An arginine stands out from the target's sheet, a long, charged side chain next to a stretch of small and greasy residues. The target is a putative pterin-4-alpha-carbinolamine dehydratase from Pseudomonadaceae, and the binder is a 79-residue miniprotein.

Target sequence: MSTLADEPLTHGDQTALEPAALESLTSNLDGWTINRSTDIPRIEKTFKFADFASALAFTNRVGELAEQENHHPALLTEWGKVTVSWWTHTLRGVHRNDVIMAARTERLA

Starting binder: GARRLSEEEAERILAEYLGDRYAKFEVLSAERTPNGVRIRGRMPSEDDPKMHPANAWFDRNGNIALLMRFASEEAAERS

Modelled complex:
Amino acid sequence: MSTLADEPLTHGDQTALEPAALESLTSNLDGWTINRSTDIPRIEKTFKFADFASALAFTNRVGELAEQENHHPALLTEWGKVTVSWWTHTLRGVHRNDVIMAARTERLA
Amino acid sequence: GARRLSEEEAERILAEYLGDRYAKFEVLSAERTPNGVRIRGRMPSEDDPKMHPANAWFDRNGNIALLMRFASEEAAERS
């Protein structure tokens, strides 16, 4: 997990993960699931906090990470929780970069 | 290039993102902005059935950048 978060993002070969690879990589992340409610799979996790202010602060830290890497998640911020979803829109699926960003998101919690 | 996202497309994307939770999402308005689309609405949470303001922001390409459920209308208006 921590070694994946340290892996640099790639920009040259942009292909979505094969289903088996997606399952394997996601299973190594604590508490992340693959959401297939649409034709575009994404990986996501809900993080719990004491209140809205703590949830908002986390939201902003993830936003800063996203801006630094120019790769952005969907964020759902509610009182006491934030749901973070990663996928690559142009690929309509999950890339290894998305799993790297998920691992980095864990470090911000 | 980026294509221009319509309000209807943004509502469909929001419905897909929220899944079953969208059944309780009340759309109040959807409008194009210079940077994309903004949907203003209300929704409950998993733990609180009370409807609270919730706003969603989409970029021009249909990516959901942020969805927030607020404690008050005033907080939502400042978003």

That arginine, Arg42, meets Tyr17 on the binder's first helix. Nearby, the binder's fourth strand pairs with the target strand carrying Leu75, Leu76 and Thr77, and binder Arg21 forms a salt bridge with target Glu78.

Structures and outcomes here are computed, not measured: each change in binding reflects how a structure prediction model rates that variant's interface. Every substitution is made in the binder, and a variant replaces the working design only if it ranks better.

What happens with Ala71 to Pro? The alanine sits in a loop just past the fourth strand, with no steady hold on the target.

Prediction: The variant ranks far better and becomes the working design. Pro71 packs against target Phe52 and Trp79. Elsewhere, binder Met68 reaches Phe52, Ser45 hydrogen-bonds to target Glu78 and Ala65 pairs with the backbone of target Leu75, though Ile64 loses its packing on target Ala74. Proline probably stiffens the loop while offering the aromatic rings a nonpolar surface.

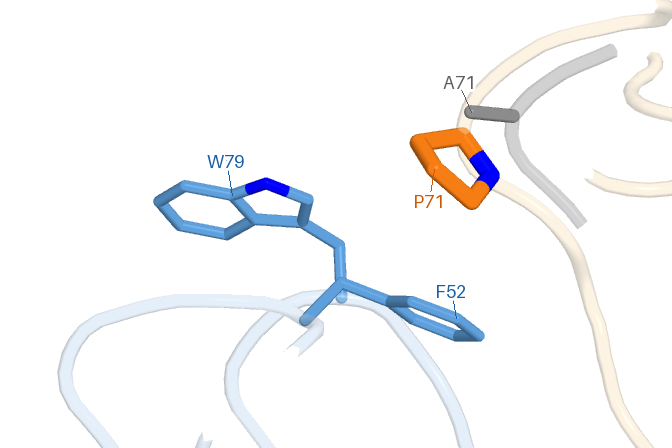
Ala71 to Pro beside target Phe52 and Trp79, with the old side chain gray, the new one orange and target residues blue. Only one of the repeated predictions is pictured each time, with dashes for its possible hydrogen bonds; the text goes by what most predictions agree on, which may be fewer bonds.

How does Tyr17 to Phe fare? The tyrosine makes a backbone hydrogen bond to target Arg42 and packs on Arg42 and Ala74.

Prediction: Predicted binding is far weaker, so tyrosine stays. Phe17 keeps those contacts and adds target Leu76 and Trp87, while binder Ser45 loses its bond to Glu78. Only a hydroxyl has gone, and the contacts do not explain so large a drop.

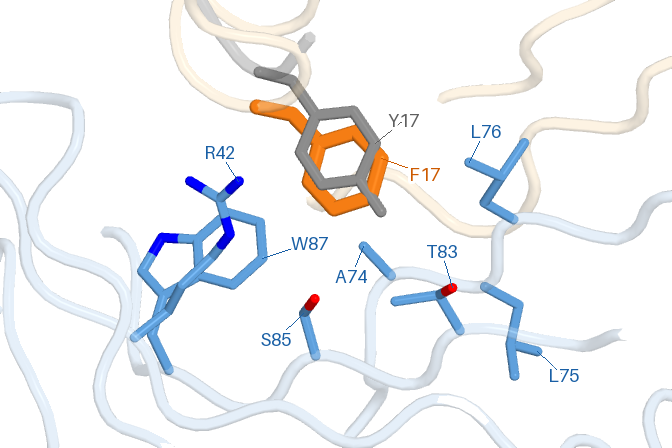
Tyr17 to Phe, with target Arg42, Ala74, Leu76 and Trp87.

What about Met68 to Glu, on the fourth strand? The methionine lies against target Phe52, Leu56 and Thr77.

Prediction: This one comes out far behind. Glu68 only grazes Leu56 and Thr77, and binder Ala65 loses its backbone pairing. A carboxylate is costly to strip of water, which likely makes it a poor fit for this greasy patch.

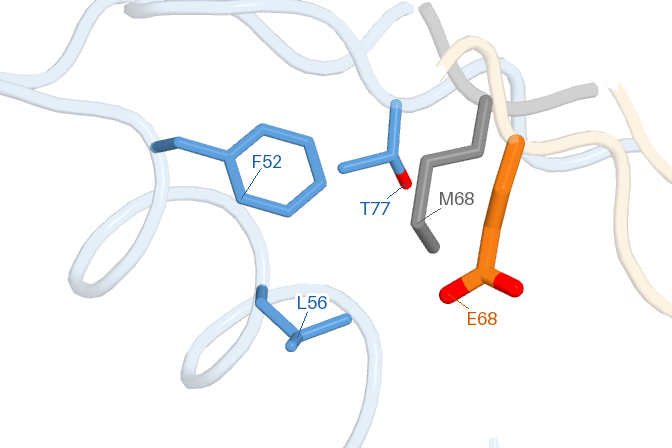
Met68 to Glu, with target Phe52, Leu56 and Thr77.

What does Phe70 to Met do? This loop phenylalanine rests on target Phe52.

Prediction: The variant ranks worse. Met70 finds no stable contact, and the hydrogen bonds from binder Ser45 and Ala65 disappear. A flexible chain may support this corner less well than a flat, rigid ring.

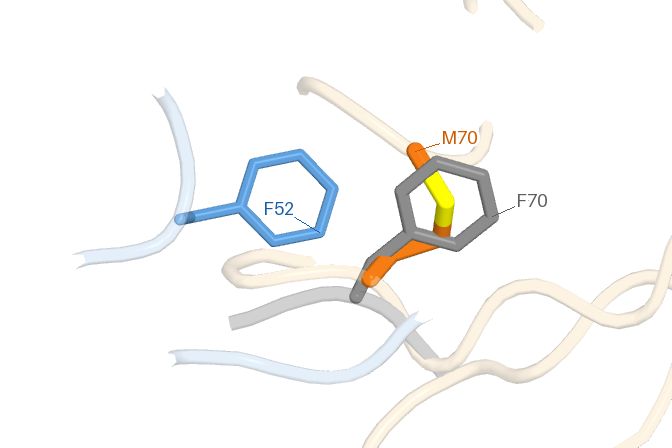
Phe70 to Met beside target Phe52.

Does Glu16 to Asp make a difference? The glutamate, on the first helix, just brushes target Thr38 and Arg42.

Prediction: The ranking hardly moves, and Glu16 remains. Asp16 packs on Thr38, and binder Ser45 gains a hydrogen bond to target Lys81. This peripheral position seems to accept either length of acid.

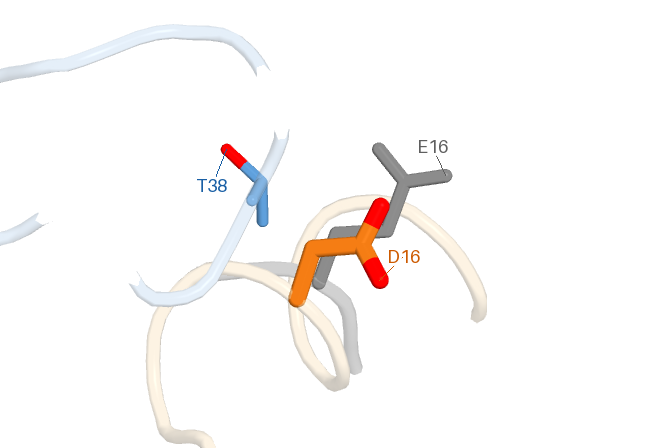
Glu16 to Asp beside target Thr38.

What follows from Ala65 to Asp? This fourth-strand alanine pairs with target Leu75, backbone to backbone.

Prediction: Predicted binding is about the same, so the alanine is kept. Asp65 makes the same pairing, and binder Ser45 again reaches target Lys81. The tolerance probably reflects a contact that belongs to the main chain.

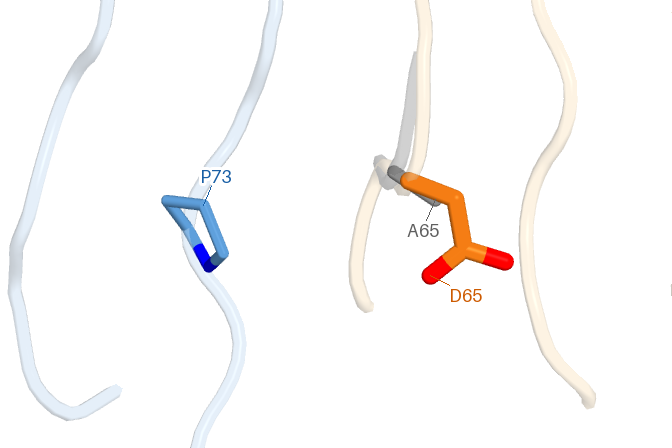
Ala65 to Asp near target Pro73.

How do Glu16 to Arg, Arg69 to Leu and Phe70 to Thr work together? Glu16 skims target Thr38 and Arg42, Arg69 pairs with the backbone of Thr77, and Phe70 leans on Phe52.

Prediction: The trio ranks far worse. Arg16 packs on Thr38, and Leu69 keeps the pairing and adds Glu78, but Thr70 scarcely reaches Phe52 and binder Met68 slips off Leu56. Losing the ring at 70 is a plausible contributor, though the three effects cannot be separated.

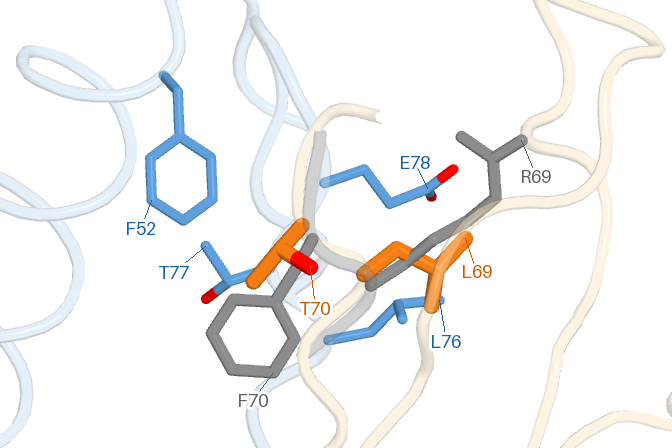
Arg69 to Leu and Phe70 to Thr, with target Phe52, Thr77 and Glu78.

What is the effect of Leu66 to Asp? From the fourth strand, the leucine packs against target Leu75.

Prediction: The variant falls far behind in the prediction. Asp66 makes only glancing contact with target Thr59 and Leu75, and binder Met68 loses Phe52. A short, charged side chain probably cannot replace the hydrophobic fit between two leucines.

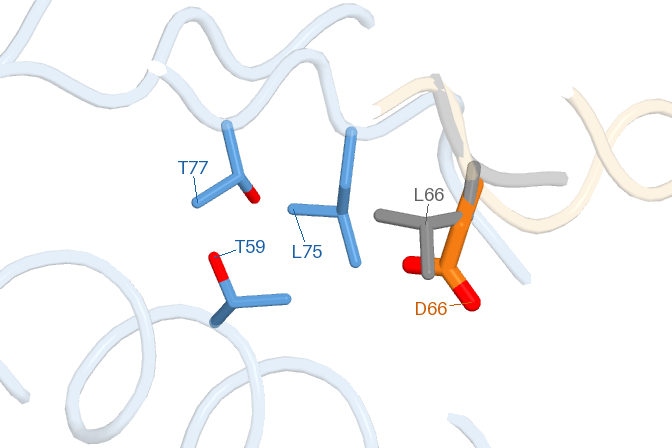
Leu66 to Asp, with target Thr59, Leu75 and Thr77.

What about Asp47 to Glu? This loop aspartate forms a salt bridge with target Lys81.

Prediction: There is little change in rank, and Asp47 stays. Glu47 keeps the bridge, presumably because a flexible lysine can meet either acid. Binder Ser45 loses its bond to Glu78 here too, so that loss alone is unlikely to explain the earlier drops.

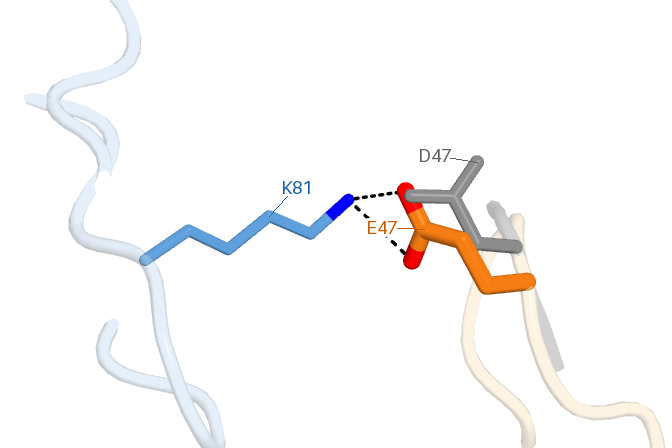
Asp47 to Glu beside target Lys81.

Where does Ile64 to Met lead? The isoleucine, in the loop before the fourth strand, lightly touches target Pro73, Ala74 and Trp87.

Prediction: Predicted binding is weaker. Met64 settles on target His72, while its binder neighbor Asn63 comes away from target His89. The longer, unbranched chain may pull the loop into a less suitable position.

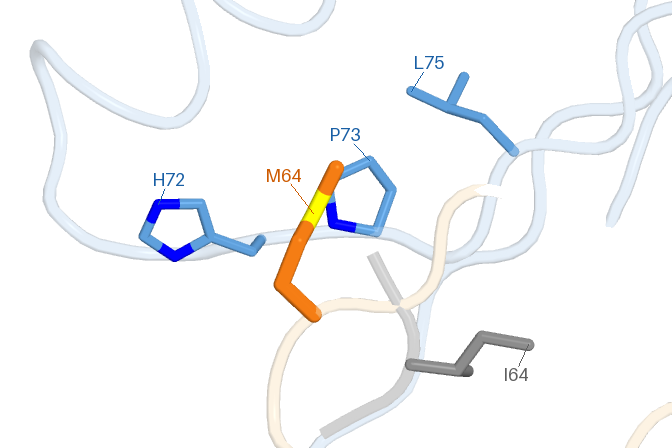
Ile64 to Met with target His72, Pro73 and Leu75, the old binder overlaid on the new pose.

What comes of combining Tyr17 to Asp, Arg21 to His and Glu46 to Met? Tyr17 sits on target Arg42 and Ala74, Arg21 bridges from the second helix to Glu78, and Glu46, in a loop, grazes Lys81.

Prediction: The combination ranks far worse. Asp17 touches target Ile40 instead, His21 hydrogen-bonds to Glu44 and packs on Leu76, and Met46 has no lasting contact. Binder Arg69 takes over the bridge to Glu78, but Met68 leaves Phe52 and Thr77. The lost ring and disturbed packing may both matter, though no single substitution can be blamed.

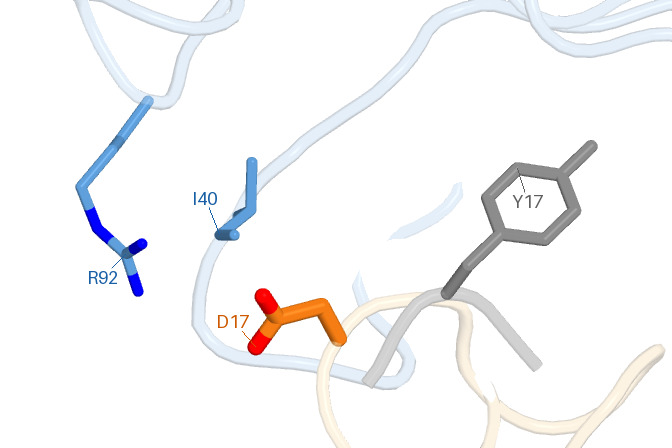
Tyr17 to Asp with target Ile40 and Arg92, the old binder overlaid on the new pose.

How does Glu16 to Leu compare? The glutamate sits at the fringe of target Thr38 and Arg42.

Prediction: It comes out behind. Leu16 touches the same pair just as lightly, so contacts offer no explanation. Since aspartate was tolerated, a negative charge near Arg42 may be useful.

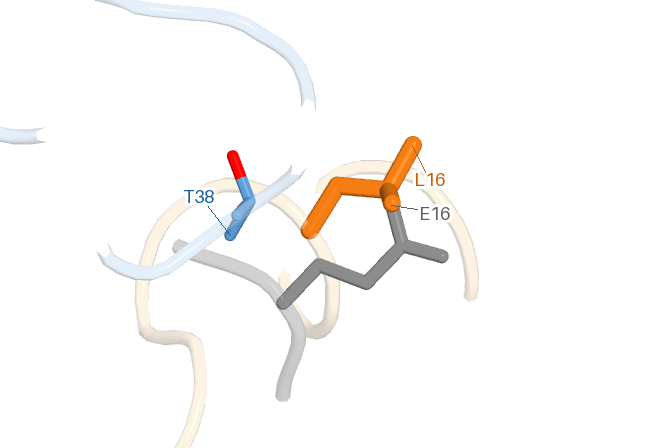
Glu16 to Leu beside target Thr38.

What happens with Asn63 to Gly, Leu66 to Phe and Leu67 to Phe? Asn63 packs on target His89 and Leu66 on Leu75, while Leu67 rests on Leu76 and pairs with the backbone of Leu75 and Thr77.

Prediction: Predicted binding is much weaker. The new glycine lets go of His89, Phe66 spreads across target Thr59, Gly63 and Leu75, and Phe67 keeps the old contacts. Binder Met68 loses Phe52. The rings may crowd the paired strands, or glycine may loosen the loop; this variant cannot tell us which.

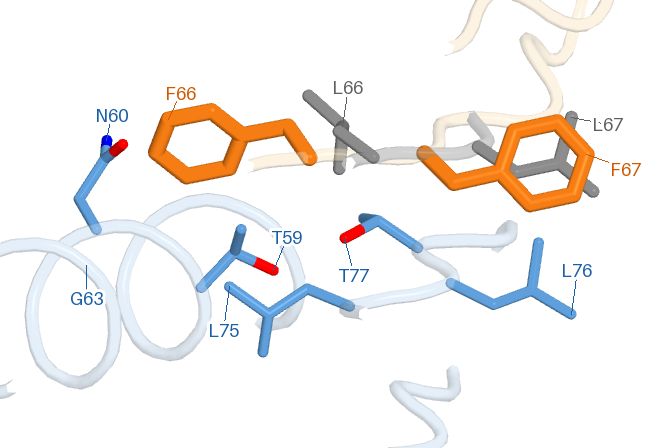
Leu66 to Phe and Leu67 to Phe, with target Thr59, Gly63, Leu75, Leu76 and Thr77.

What does Tyr17 to Lys bring? The tyrosine packs on target Arg42 and Ala74, besides making its backbone hydrogen bond.

Prediction: The variant ranks far worse. Lys17 keeps only the hydrogen bond, and the binder shifts on the target, drawing its Met68 off Phe52 and Thr77. Lysine lacks a ring's broad face and brings a positive charge near Arg42, either of which could unsettle the helix.

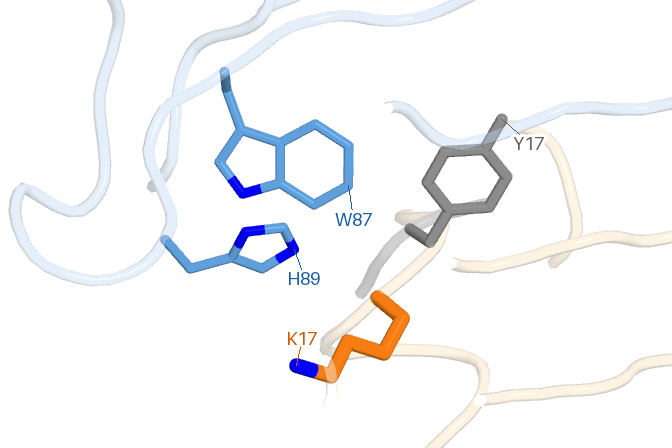
Tyr17 to Lys with target Trp87 and His89, the old binder overlaid on the new pose.

And Arg69 to Tyr? At the end of the fourth strand, the arginine pairs with the backbone of target Thr77.

Prediction: This variant lands far behind. Tyr69 keeps the pairing and packs on target Glu78. At the strand's other end, binder Ala65 loses its bond to Leu75 while Ile64 pairs with Ala74. The ring may distort the strand, and a positive charge probably suits the neighborhood of Glu78 better.

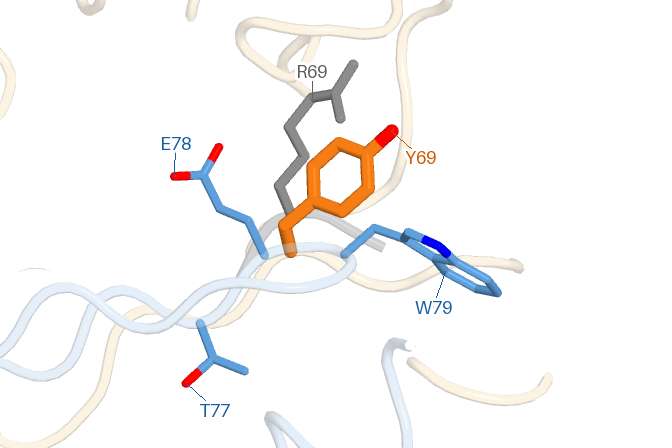
Arg69 to Tyr, with target Thr77, Glu78 and Trp79.

How do Ala2 to Ser, Tyr17 to Phe and Leu67 to Val fare together? Ala2, in a loop, has no steady target contact. Tyr17 lies on target Arg42 and Ala74, and Leu67 packs on Leu76 while pairing with Leu75 and Thr77.

Prediction: The variant ranks better, and all three substitutions enter the working design. Ser2 stays clear of the target, Val67 preserves the leucine's contacts, and Phe17 adds Leu76 to the tyrosine's. Phe17 alone ranked far worse, so context matters. Positions 17 and 67 now both touch Leu76, and the smaller, strand-favoring valine may leave room for the ring, though neither Val67 nor Ser2 was tested alone.

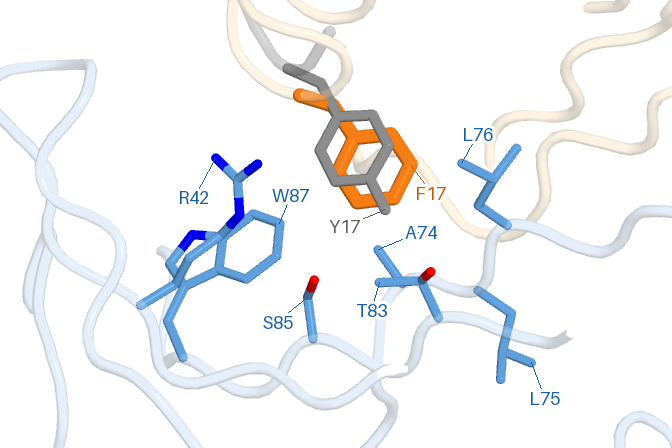
Tyr17 to Phe, with target Arg42, Ala74, Leu76 and Trp87.

What about Gly19 to Ala, Asn61 to Asp and Leu66 to Val? The two loop residues make no steady target contact, while Leu66 packs on target Leu75.

Prediction: Predicted binding is far weaker, and the working design stands. Ala19 brushes target Ser37, Asp61 remains out of contact and Val66 still meets Leu75. Binder Arg21 loses its bridge to Glu78, and Asn63 its hydrogen bond to His89. Altered loop shapes or thinner packing at 66 could be responsible.

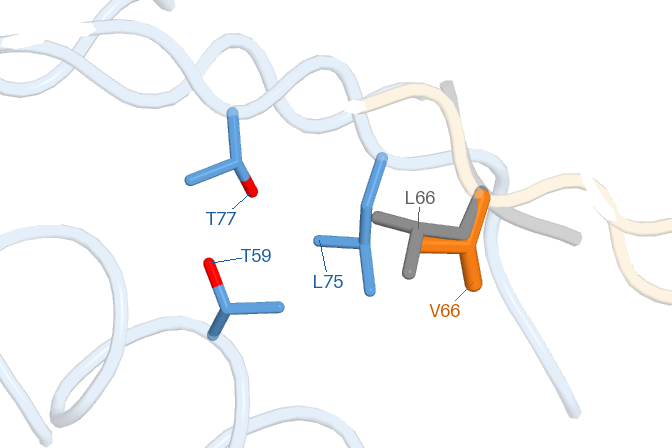
Leu66 to Val, with target Thr59, Leu75 and Thr77.

The best design overall carries Ala2 to Ser, Tyr17 to Phe, Leu67 to Val and Ala71 to Pro. It ranks far better than the start, and its interface is predicted with confidence.

Final binder: GSRRLSEEEAERILAEFLGDRYAKFEVLSAERTPNGVRIRGRMPSEDDPKMHPANAWFDRNGNIALVMRFPSEEAAERS

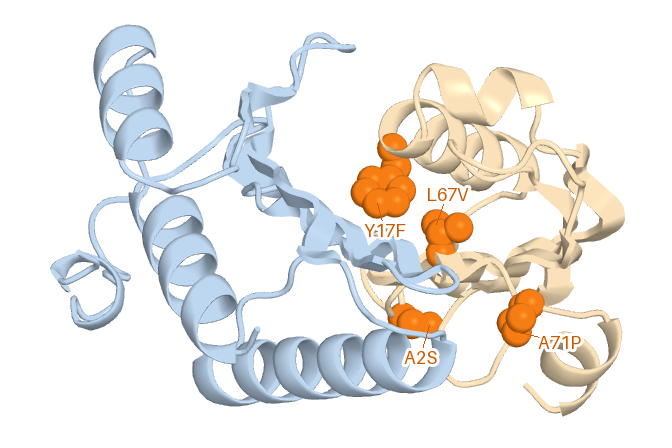
The final complex, with the target pale blue, the binder pale orange and side chains that differ from the start as orange spheres.

The predictions favor a binder that extends the target's sheet, with positions 65, 67 and 69 bonding to the backbone of target Leu75 and Thr77. Around that strand they favor nonpolar side chains: Leu66 on target Leu75, Met68 on Phe52, Leu56 and Thr77, and Phe70 and Pro71 toward Phe52. Position 17 does best with an aromatic ring over target Arg42 and Ala74, with phenylalanine coming out ahead only alongside Val67 and Ser2.

At the rim, the favored design has an acid at 16, another at 47 facing target Lys81, arginines at 21 and 69 near Glu78, and Asn63 and Ile64 against His89 and Trp87. The predictions argue against acids at 66 or 68, lysine at 17, tyrosine at 69 and giving up the ring at 70.